The target was a YCII-related domain-containing protein from Helotiales.

Target sequence: MAEQDASPLRKFESSKMQLEWIVLVEDFPGKELERLDVRHKHVEHVEPRLDPETGVYKMGGIFLHEAPKEGEAMKIRDVASVIKANSAEEALEEVKLDPYYTHGIWDPSTIKIFPFICAVRNPGGYHVRKP

Starting nanobody, numbered sequentially along the chain: QVQLQESGGGLVQPGGSLRLSCAASGSLRSLSFVGWYRQPPGKQREWVATILDNGRLQYADSVKGRFAISRDNAKNTVYLQMNDLKPEDTAVYYCNALLSIGLSWGQGTQVTVSS

The two are predicted to dock like this:
Amino acid sequence: MAEQDASPLRKFESSKMQLEWIVLVEDFPGKELERLDVRHKHVEHVEPRLDPETGVYKMGGIFLHEAPKEGEAMKIRDVASVIKANSAEEALEEVKLDPYYTHGIWDPSTIKIFPFICAVRNPGGYHVRKP
Amino acid sequence: QVQLQESGGGLVQPGGSLRLSCAASGSLRSLSFVGWYRQPPGKQREWVATILDNGRLQYADSVKGRFAISRDNAKNTVYLQMNDLKPEDTAVYYCNALLSIGLSWGQGTQVTVSS
């Protein structure tokens, strides 16, 4: 029987939990129009990476400069994602493959990568409002 | 641990020129990304210029045509040539590099443009 863990320290066991990485990236200023031109390439790049079985992207979305207000335009920073990878370096290489990186949309000085252990994840696909 | 070292700052008259250097200390053989950023007095840090892994160069609108970023691969050093300097270019200039093990910032170099 494994020890009862009432302590503040929990051991990492790769057989029981998956190592993932929170990735945050912001855009260079003034890249709104160029980002729109590149968006098609970004979508094509990301789509196969969303596969539930084989894809490295486990969560993705935008993060904001401030909480949004009803009816107002969101003040977007850019992407927040959770990526399956074996190391911070591997996660960074995935970021560098994105067309937003290679076309100079993402400001690399803003990249933040944090190791992450997911405690809760709802099963299924995207939370998308359907008609 | 790799550290970045900026150099080349100083006091210059409007219209003058300076060249800033960014070199990594230690065993650095390539830079993946180098960006120049500046913090004017009393203002937030702002982006100036970038050279990406693939050689793409980018400049903030405020410095286009006046500043030029370049790279010396033999020295693993990136330069920022600043021409036609203006009082609004006064700032502490920082370089930032994306290395194989993470992001690193230098300590900064002061550029003062004063009539």
């Amino acid at each position: 029987m494994a020890e009862q863990d009432a302590s503040p320290l929990r051991k990492f066991e790769s057989s029981k939990m998956q190592l993932e990485w929170i990735v945050l990236v912001e855009d260079f200023p003034g890249k709104e129009l160029e980002r729109l031109d590149v968006r098609h390439k970004h979508v094509e790049h990301v789509e196969p990476r969303l596969d539930p079985e084989t894809g490295v992207y486990k969560m993705g979305g935008i993060f904001l400069h401030e909480a949004p207000k009803e009816g107002e335009a969101m003040k977007i920073r850019d992407v927040a994602s959770v990526i399956k990878a074996n190391s911070a370096e591997e996660a960074l290489e995935e970021v560098k493959l994105d067309p937003y990186y290679t076309h100079g949309i993402w400001d690399p000085s803003t990249i933040k990568i944090f190791p992450f252990i997911c405690a809760v994840r709802n099963p299924g696909g995207y939370h998308v409002r359907k008609p | 641990q790799v550290q970045l070292q900026e150099s080349g700052g100083g006091l210059v008259q409007p219209g003058g020129s300076l060249r800033l250097s960014c070199a990594a200390s230690g065993s650095l053989r390539s830079l993946s990304f180098v960006g120049w950023y500046r913090q004017p007095p009393g203002k937030q840090r702002e982006w100036v210029a970038t050279i990406l892994d693939n050689g793409r160069l980018q400049y903030a609108d405020s410095v286009k045509g006046r500043f030029a970023i370049s790279r010396d691969n033999a020295k693993n050093t990136v330069y920022l040539q600043m021409n036609d300097l203006k009082p609004e270019d006064t700032a502490v200039y920082y370089c930032n590099a994306l290395l194989s093990i993470g992001l690193s910032w230098g300590q900064g170099t002061q550029v003062t443009v004063s009539s």

All structures and binding effects here were predicted from modelled interfaces, not measured.

## Asp53Asn and Leu99Ile

The binder's Asp53, in CDR2, hydrogen-bonded to target Tyr101, while Leu99, in CDR3, grazed target Leu92. With Asp53Asn and Leu99Ile, the complex was predicted to hold far less tightly than the starting design, which remained the incumbent. No reliable pose emerged. Losing aspartate's charge may have mattered, but neither substitution was tested alone.

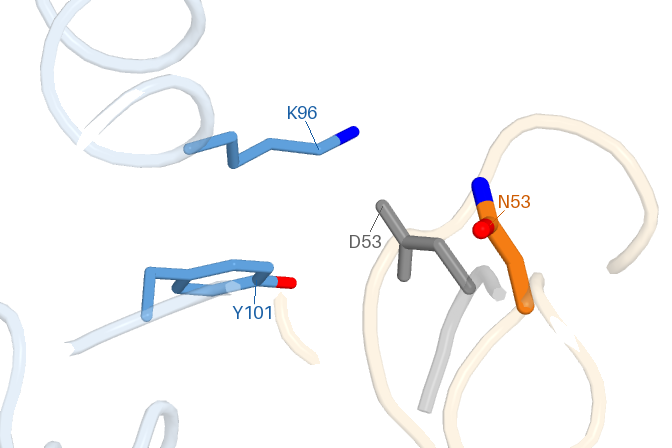
Asp53Asn overlaid on the earlier pose near Lys96 and Tyr101, with the old side chain gray, the new one orange and target residues blue. Here and below, any dashes link polar atoms that lie close in one sampled model; only those that persist from model to model count as bonds in the text.

## Phe33Ser and Gln58Val

Phe33, in CDR1, rested on target Pro108, and Gln58, in CDR2, hydrogen-bonded to target Lys31 and the Gly104 backbone. As I read the prediction, Phe33Ser with Gln58Val was a gain for binding, and this became the incumbent. Ser33 kept Pro108 and hydrogen-bonded to Tyr101, while Val58 met target Phe28. The binder's Leu52 also reached Pro108, though its Tyr37 lost target Asp107. Smaller side chains may have let the hydrophobic surfaces settle together.

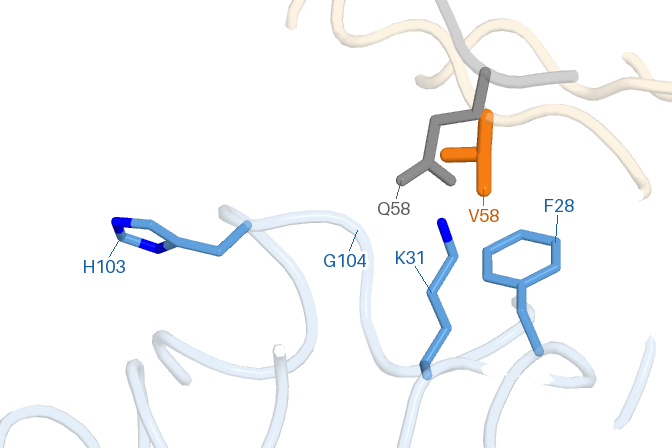
Gln58Val beside target Phe28, Lys31, His103 and Gly104.

## Val58Arg

Val58 now lay against target Phe28. The Val58Arg variant was expected to lose much of its affinity and was dropped. It could not be placed with confidence, perhaps because a long, positive side chain suited neither Phe28 nor the nearby target Lys31.

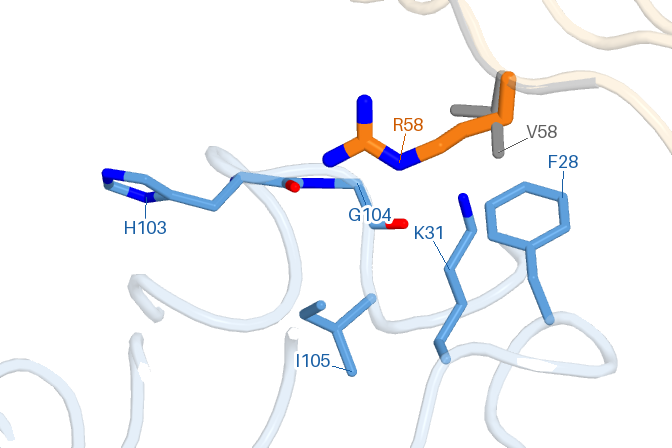
Val58Arg overlaid on the earlier pose near target Phe28, Lys31 and His103.

## Arg56Lys

Arg56, in CDR2, leaned on target His103. Per the model, Arg56Lys probably boosted affinity, and it was carried forward. Lys56 touched both His103 and Gly104, and the binder's Leu52 picked up target Tyr101. The charge was unchanged, so lysine's slimmer tip may simply have fitted better.

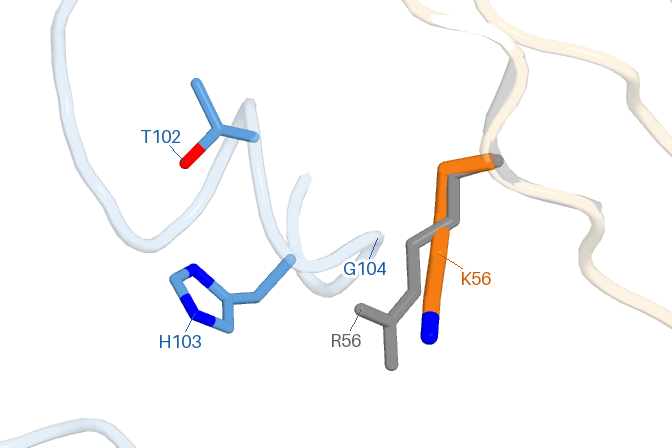
Arg56Lys beside target Thr102, His103 and Gly104.

## Leu52Val

Leu52, in CDR2, spanned target Tyr101 and Pro108. The modelled Leu52Val complex bound less tightly than the incumbent and was set aside. Val52 kept only Tyr101, suggesting that, with these neighbors, the shorter side chain fell short of Pro108.

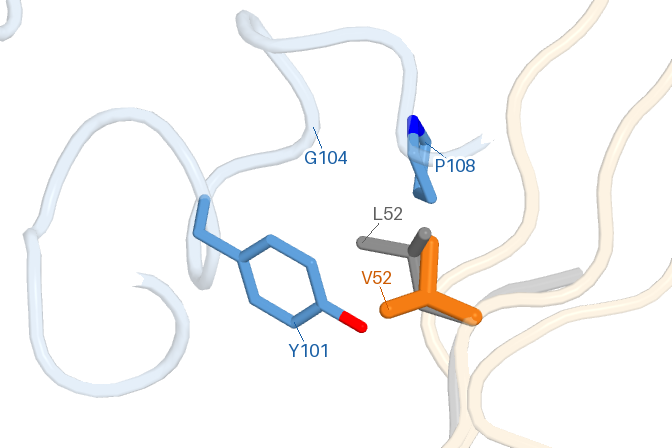
Leu52Val beside target Tyr101, Gly104 and Pro108.

## Tyr59Asp

Tyr59, in CDR2, only brushed target Lys31. To my eye, Tyr59Asp was a non-event for predicted binding, so the incumbent stayed. Asp59 hydrogen-bonded to Lys31 through its backbone, which needs no particular side chain, and the added negative charge formed no salt bridge.

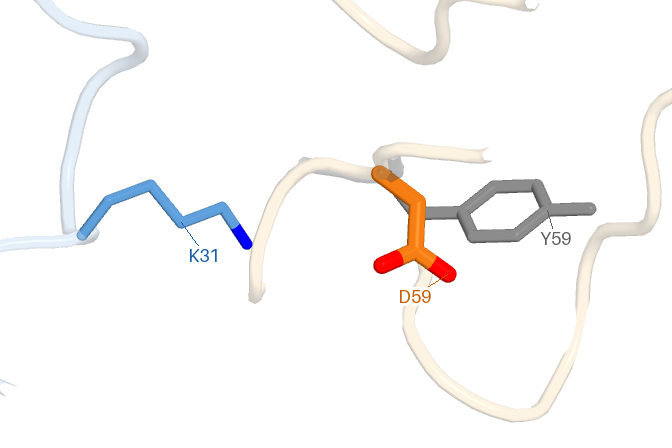
Tyr59Asp beside target Lys31.

## Leu98Met and Ile101Val

In CDR3, Leu98 contacted target Leu92 and Pro108, and Ile101 contacted target Ala88 and Leu92. The variant with Leu98Met and Ile101Val was expected to roughly match the incumbent's affinity and was not kept. Met98 traded Leu92 for target Ile111, Val101 only skimmed Ala88, and the binder's Ser33 lost its hydrogen bond. The new contact may have offset the losses.

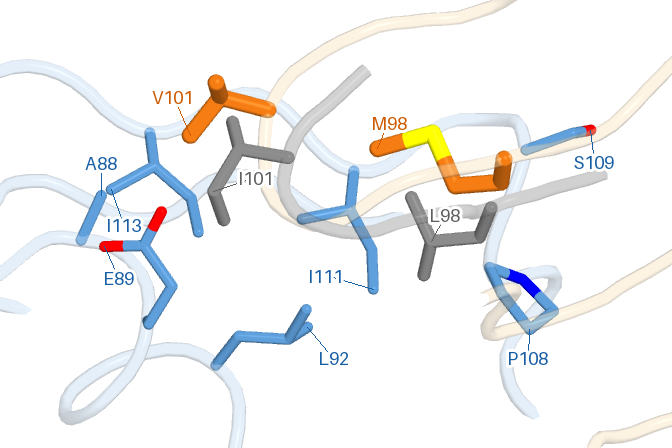
Leu98Met and Ile101Val among target Ala88, Leu92, Pro108 and Ile111.

## Ser32Gly, Thr50Met and Leu52Gly

Ser32, in CDR1, had no lasting partner; in CDR2, Thr50 touched target Phe28, and Leu52 touched Tyr101 and Pro108. According to the model, Ser32Gly, Thr50Met and Leu52Gly together probably lowered affinity sharply, and they were discarded. No dependable pose was found. Glycine removed a hydrophobic side chain at 52, and methionine may have crowded Phe28.

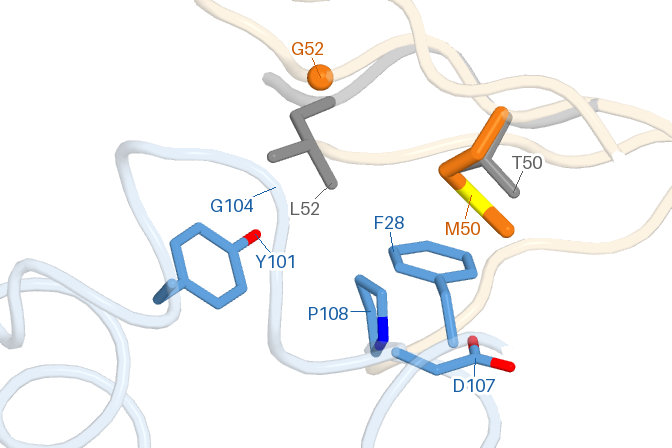
Thr50Met and Leu52Gly overlaid on the earlier pose near target Phe28, Tyr101 and Pro108.

## Ser32Arg, Leu52Ile and Val58Arg

Ser32 was still unengaged, Leu52 sat on target Tyr101 and Pro108, and Val58 on Phe28. With Ser32Arg, Leu52Ile and Val58Arg, the computed complex was weaker, and the incumbent stood. The nanobody had shifted: Arg32 and Arg58 formed salt bridges with target Glu32 and Asp37, respectively, and Ile52 met target Leu36. The arginines seem to have favored an acidic patch that did not repay leaving the original pose.

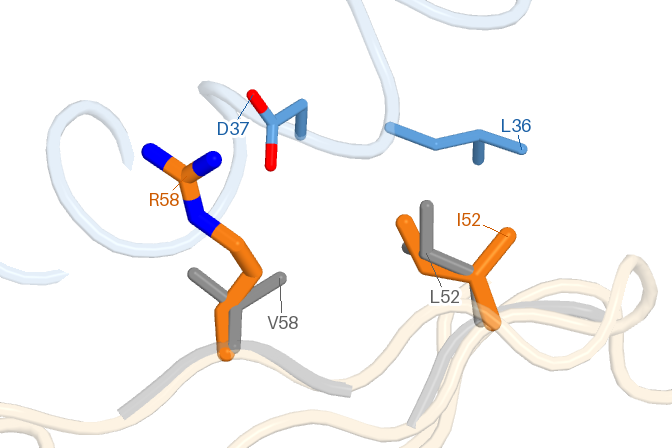
Leu52Ile and Val58Arg near target Leu36 and Asp37, with the earlier binder overlaid on this variant's pose.

## Ser32Val, Leu52Val and Leu98Met

Ser32 lacked a partner, Leu52 contacted target Tyr101 and Pro108, and Leu98 contacted Leu92 and Pro108. The way I see it, Ser32Val, Leu52Val and Leu98Met made a predicted gain for binding, giving a new incumbent. Val32 nestled against target Lys96 and Tyr101, Val52 held both of leucine's partners, and Met98 reached Ser109 and Ile111, though Ser33 lost its hydrogen bond. Since Leu52Val alone had hurt, Val32's new packing is a tempting explanation, but it was never isolated.

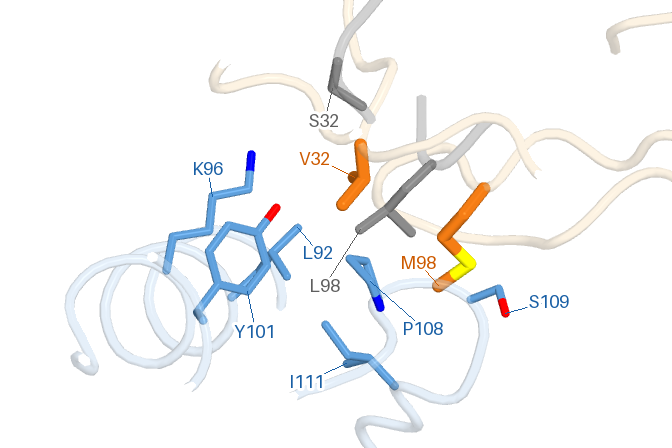
Leu98Met and Ser32Val among target Lys96, Tyr101, Ser109 and Ile111.

## Val52Leu, Val58Thr and Leu103Phe

Val52 touched target Tyr101 and Pro108, Val58 touched Phe28, and Leu103, in CDR3, touched Ser109. The variant with Val52Leu, Val58Thr and Leu103Phe was predicted to lose a great deal of affinity and went no further. Leu52 missed Tyr101, Phe103 stayed on Ser109, and Thr58 kept Phe28 while hydrogen-bonding to Lys31. The binder's Tyr59 lost a backbone bond to that lysine. These modest shifts do not explain so large a drop.

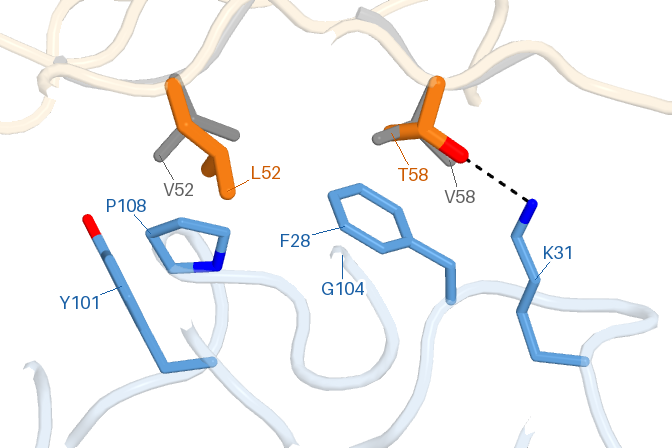
Val58Thr and Val52Leu among target Phe28, Lys31, Tyr101 and Pro108.

## Asn54Gly and Leu103Tyr

Asn54, in CDR2, lightly touched target Tyr101 and Thr102, while Leu103 rested on Ser109. By the model's account, Asn54Gly with Leu103Tyr probably cut affinity steeply, leaving the incumbent in place. The pose was uncertain. Glycine may have loosened the loop, or an aromatic ring may have been too bulky at 103.

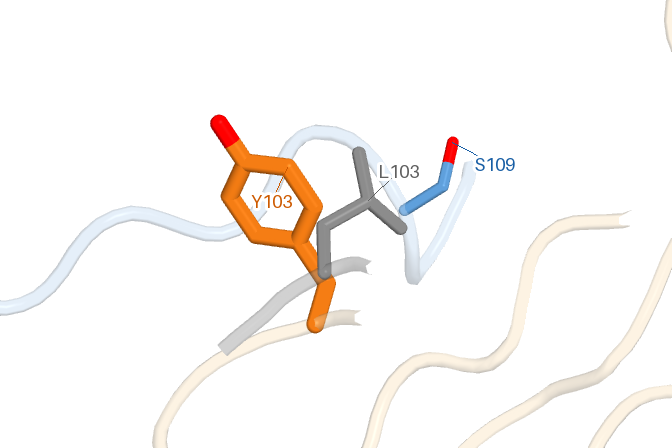
Leu103Tyr beside target Ser109.

## Ser33Gly

Ser33 sat against target Pro108. The Ser33Gly complex was modelled as less tight than the incumbent and was dropped. Gly33 had no consistent contact, and the binder's Val32 and Met98 lost target Tyr101 and Ile111, respectively. Even a small side chain here apparently helped seat its neighbors.

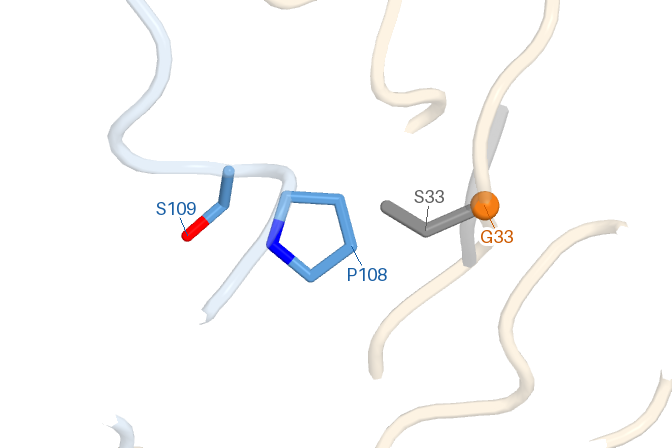
Ser33Gly beside target Pro108 and Ser109.

## Val32Ala, Asn96Asp and Ser100Tyr

Val32 lay against target Lys96 and Tyr101; in CDR3, Asn96 grazed Ser109, and Ser100 grazed Glu89 and Leu92. I read Val32Ala, Asn96Asp and Ser100Tyr as a large predicted loss for binding, and none was kept. In a different pose, Ala32 had no partner, Asp96 formed a salt bridge with target Arg39, and Tyr100 hydrogen-bonded to target Asp27. Trimming Val32 may have weakened the original site while the other substitutions favored another.

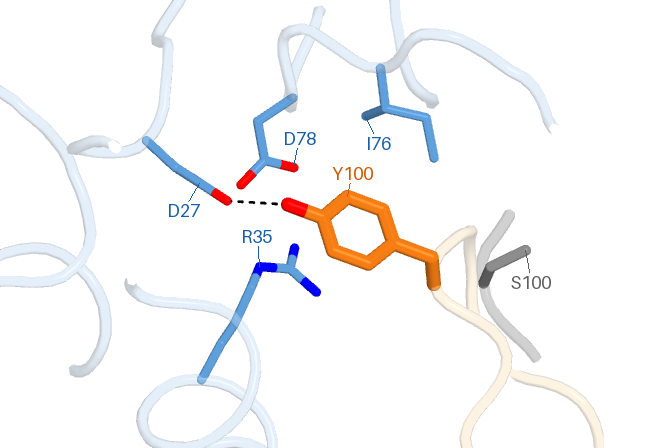
Ser100Tyr near target Asp27, Arg35 and Ile76, with the earlier binder overlaid on this variant's pose.

## Ser33Gln and Val58Lys

Ser33 contacted target Pro108, and Val58 contacted Phe28. The variant with Ser33Gln and Val58Lys was expected to lose affinity heavily and was discarded. No convincing pose formed. Lysine echoed the trouble with arginine at 58, though the longer glutamine could also have contributed.

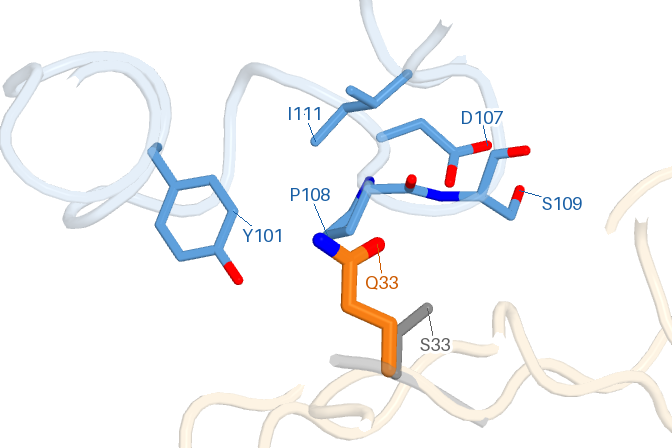
Ser33Gln overlaid on the earlier pose near target Tyr101, Asp107 and Pro108.

## Tyr59Phe and Leu103Glu

Tyr59's backbone hydrogen-bonded to target Lys31, and Leu103 lay on Ser109. Per the model, Tyr59Phe with Leu103Glu probably lowered affinity, so the incumbent held. Phe59 only brushed Lys31, Glu103 made no stable contact, and the binder's Met98 lost target Ile111. Glutamate may have preferred solvent to the surface leucine covered.

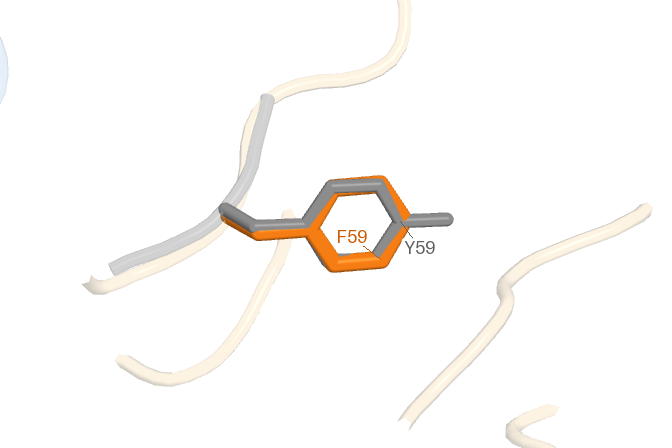
Tyr59Phe, with no target residue close enough to draw.

## What the predictions favor

The best design carried Ser32Val, Phe33Ser, Leu52Val, Arg56Lys, Gln58Val and Leu98Met, and its predicted binding was far better than the starting nanobody's.

Final sequence: QVQLQESGGGLVQPGGSLRLSCAASGSLRSLVSVGWYRQPPGKQREWVATIVDNGKLVYADSVKGRFAISRDNAKNTVYLQMNDLKPEDTAVYYCNAMLSIGLSWGQGTQVTVSS

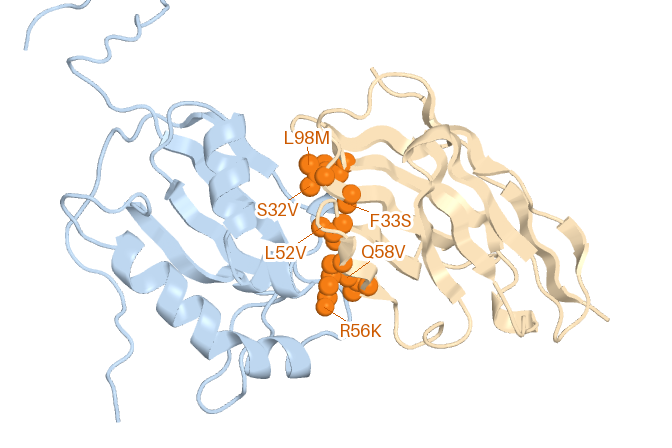
The final complex, with the target pale blue, the binder pale orange and substituted side chains as orange spheres.

The predictions favored compact side chains around target Tyr101 and Pro108: valine at binder position 32, serine at 33, and a branched hydrophobic residue at 52, where the better size depended on the other substitutions. Binder Asp53 added a hydrogen bond to Tyr101 and a salt bridge to Lys96, while lysine at 56 suited target His103 and Gly104 better than arginine.

On one side, binder Trp47, Thr50 and Val58 covered target Phe28. On the other, binder Tyr37 hydrogen-bonded to target Ser109, with Met98 and Leu103 packed alongside.

The predictions argued against glycine at binder position 33 and positive charge at 58. Less certainly, since these came with other substitutions, they disfavored glycine at 52, losing the charge at 53, and aromatic or acidic residues at 103. Salt bridges gained by moving to another pose did not pay off.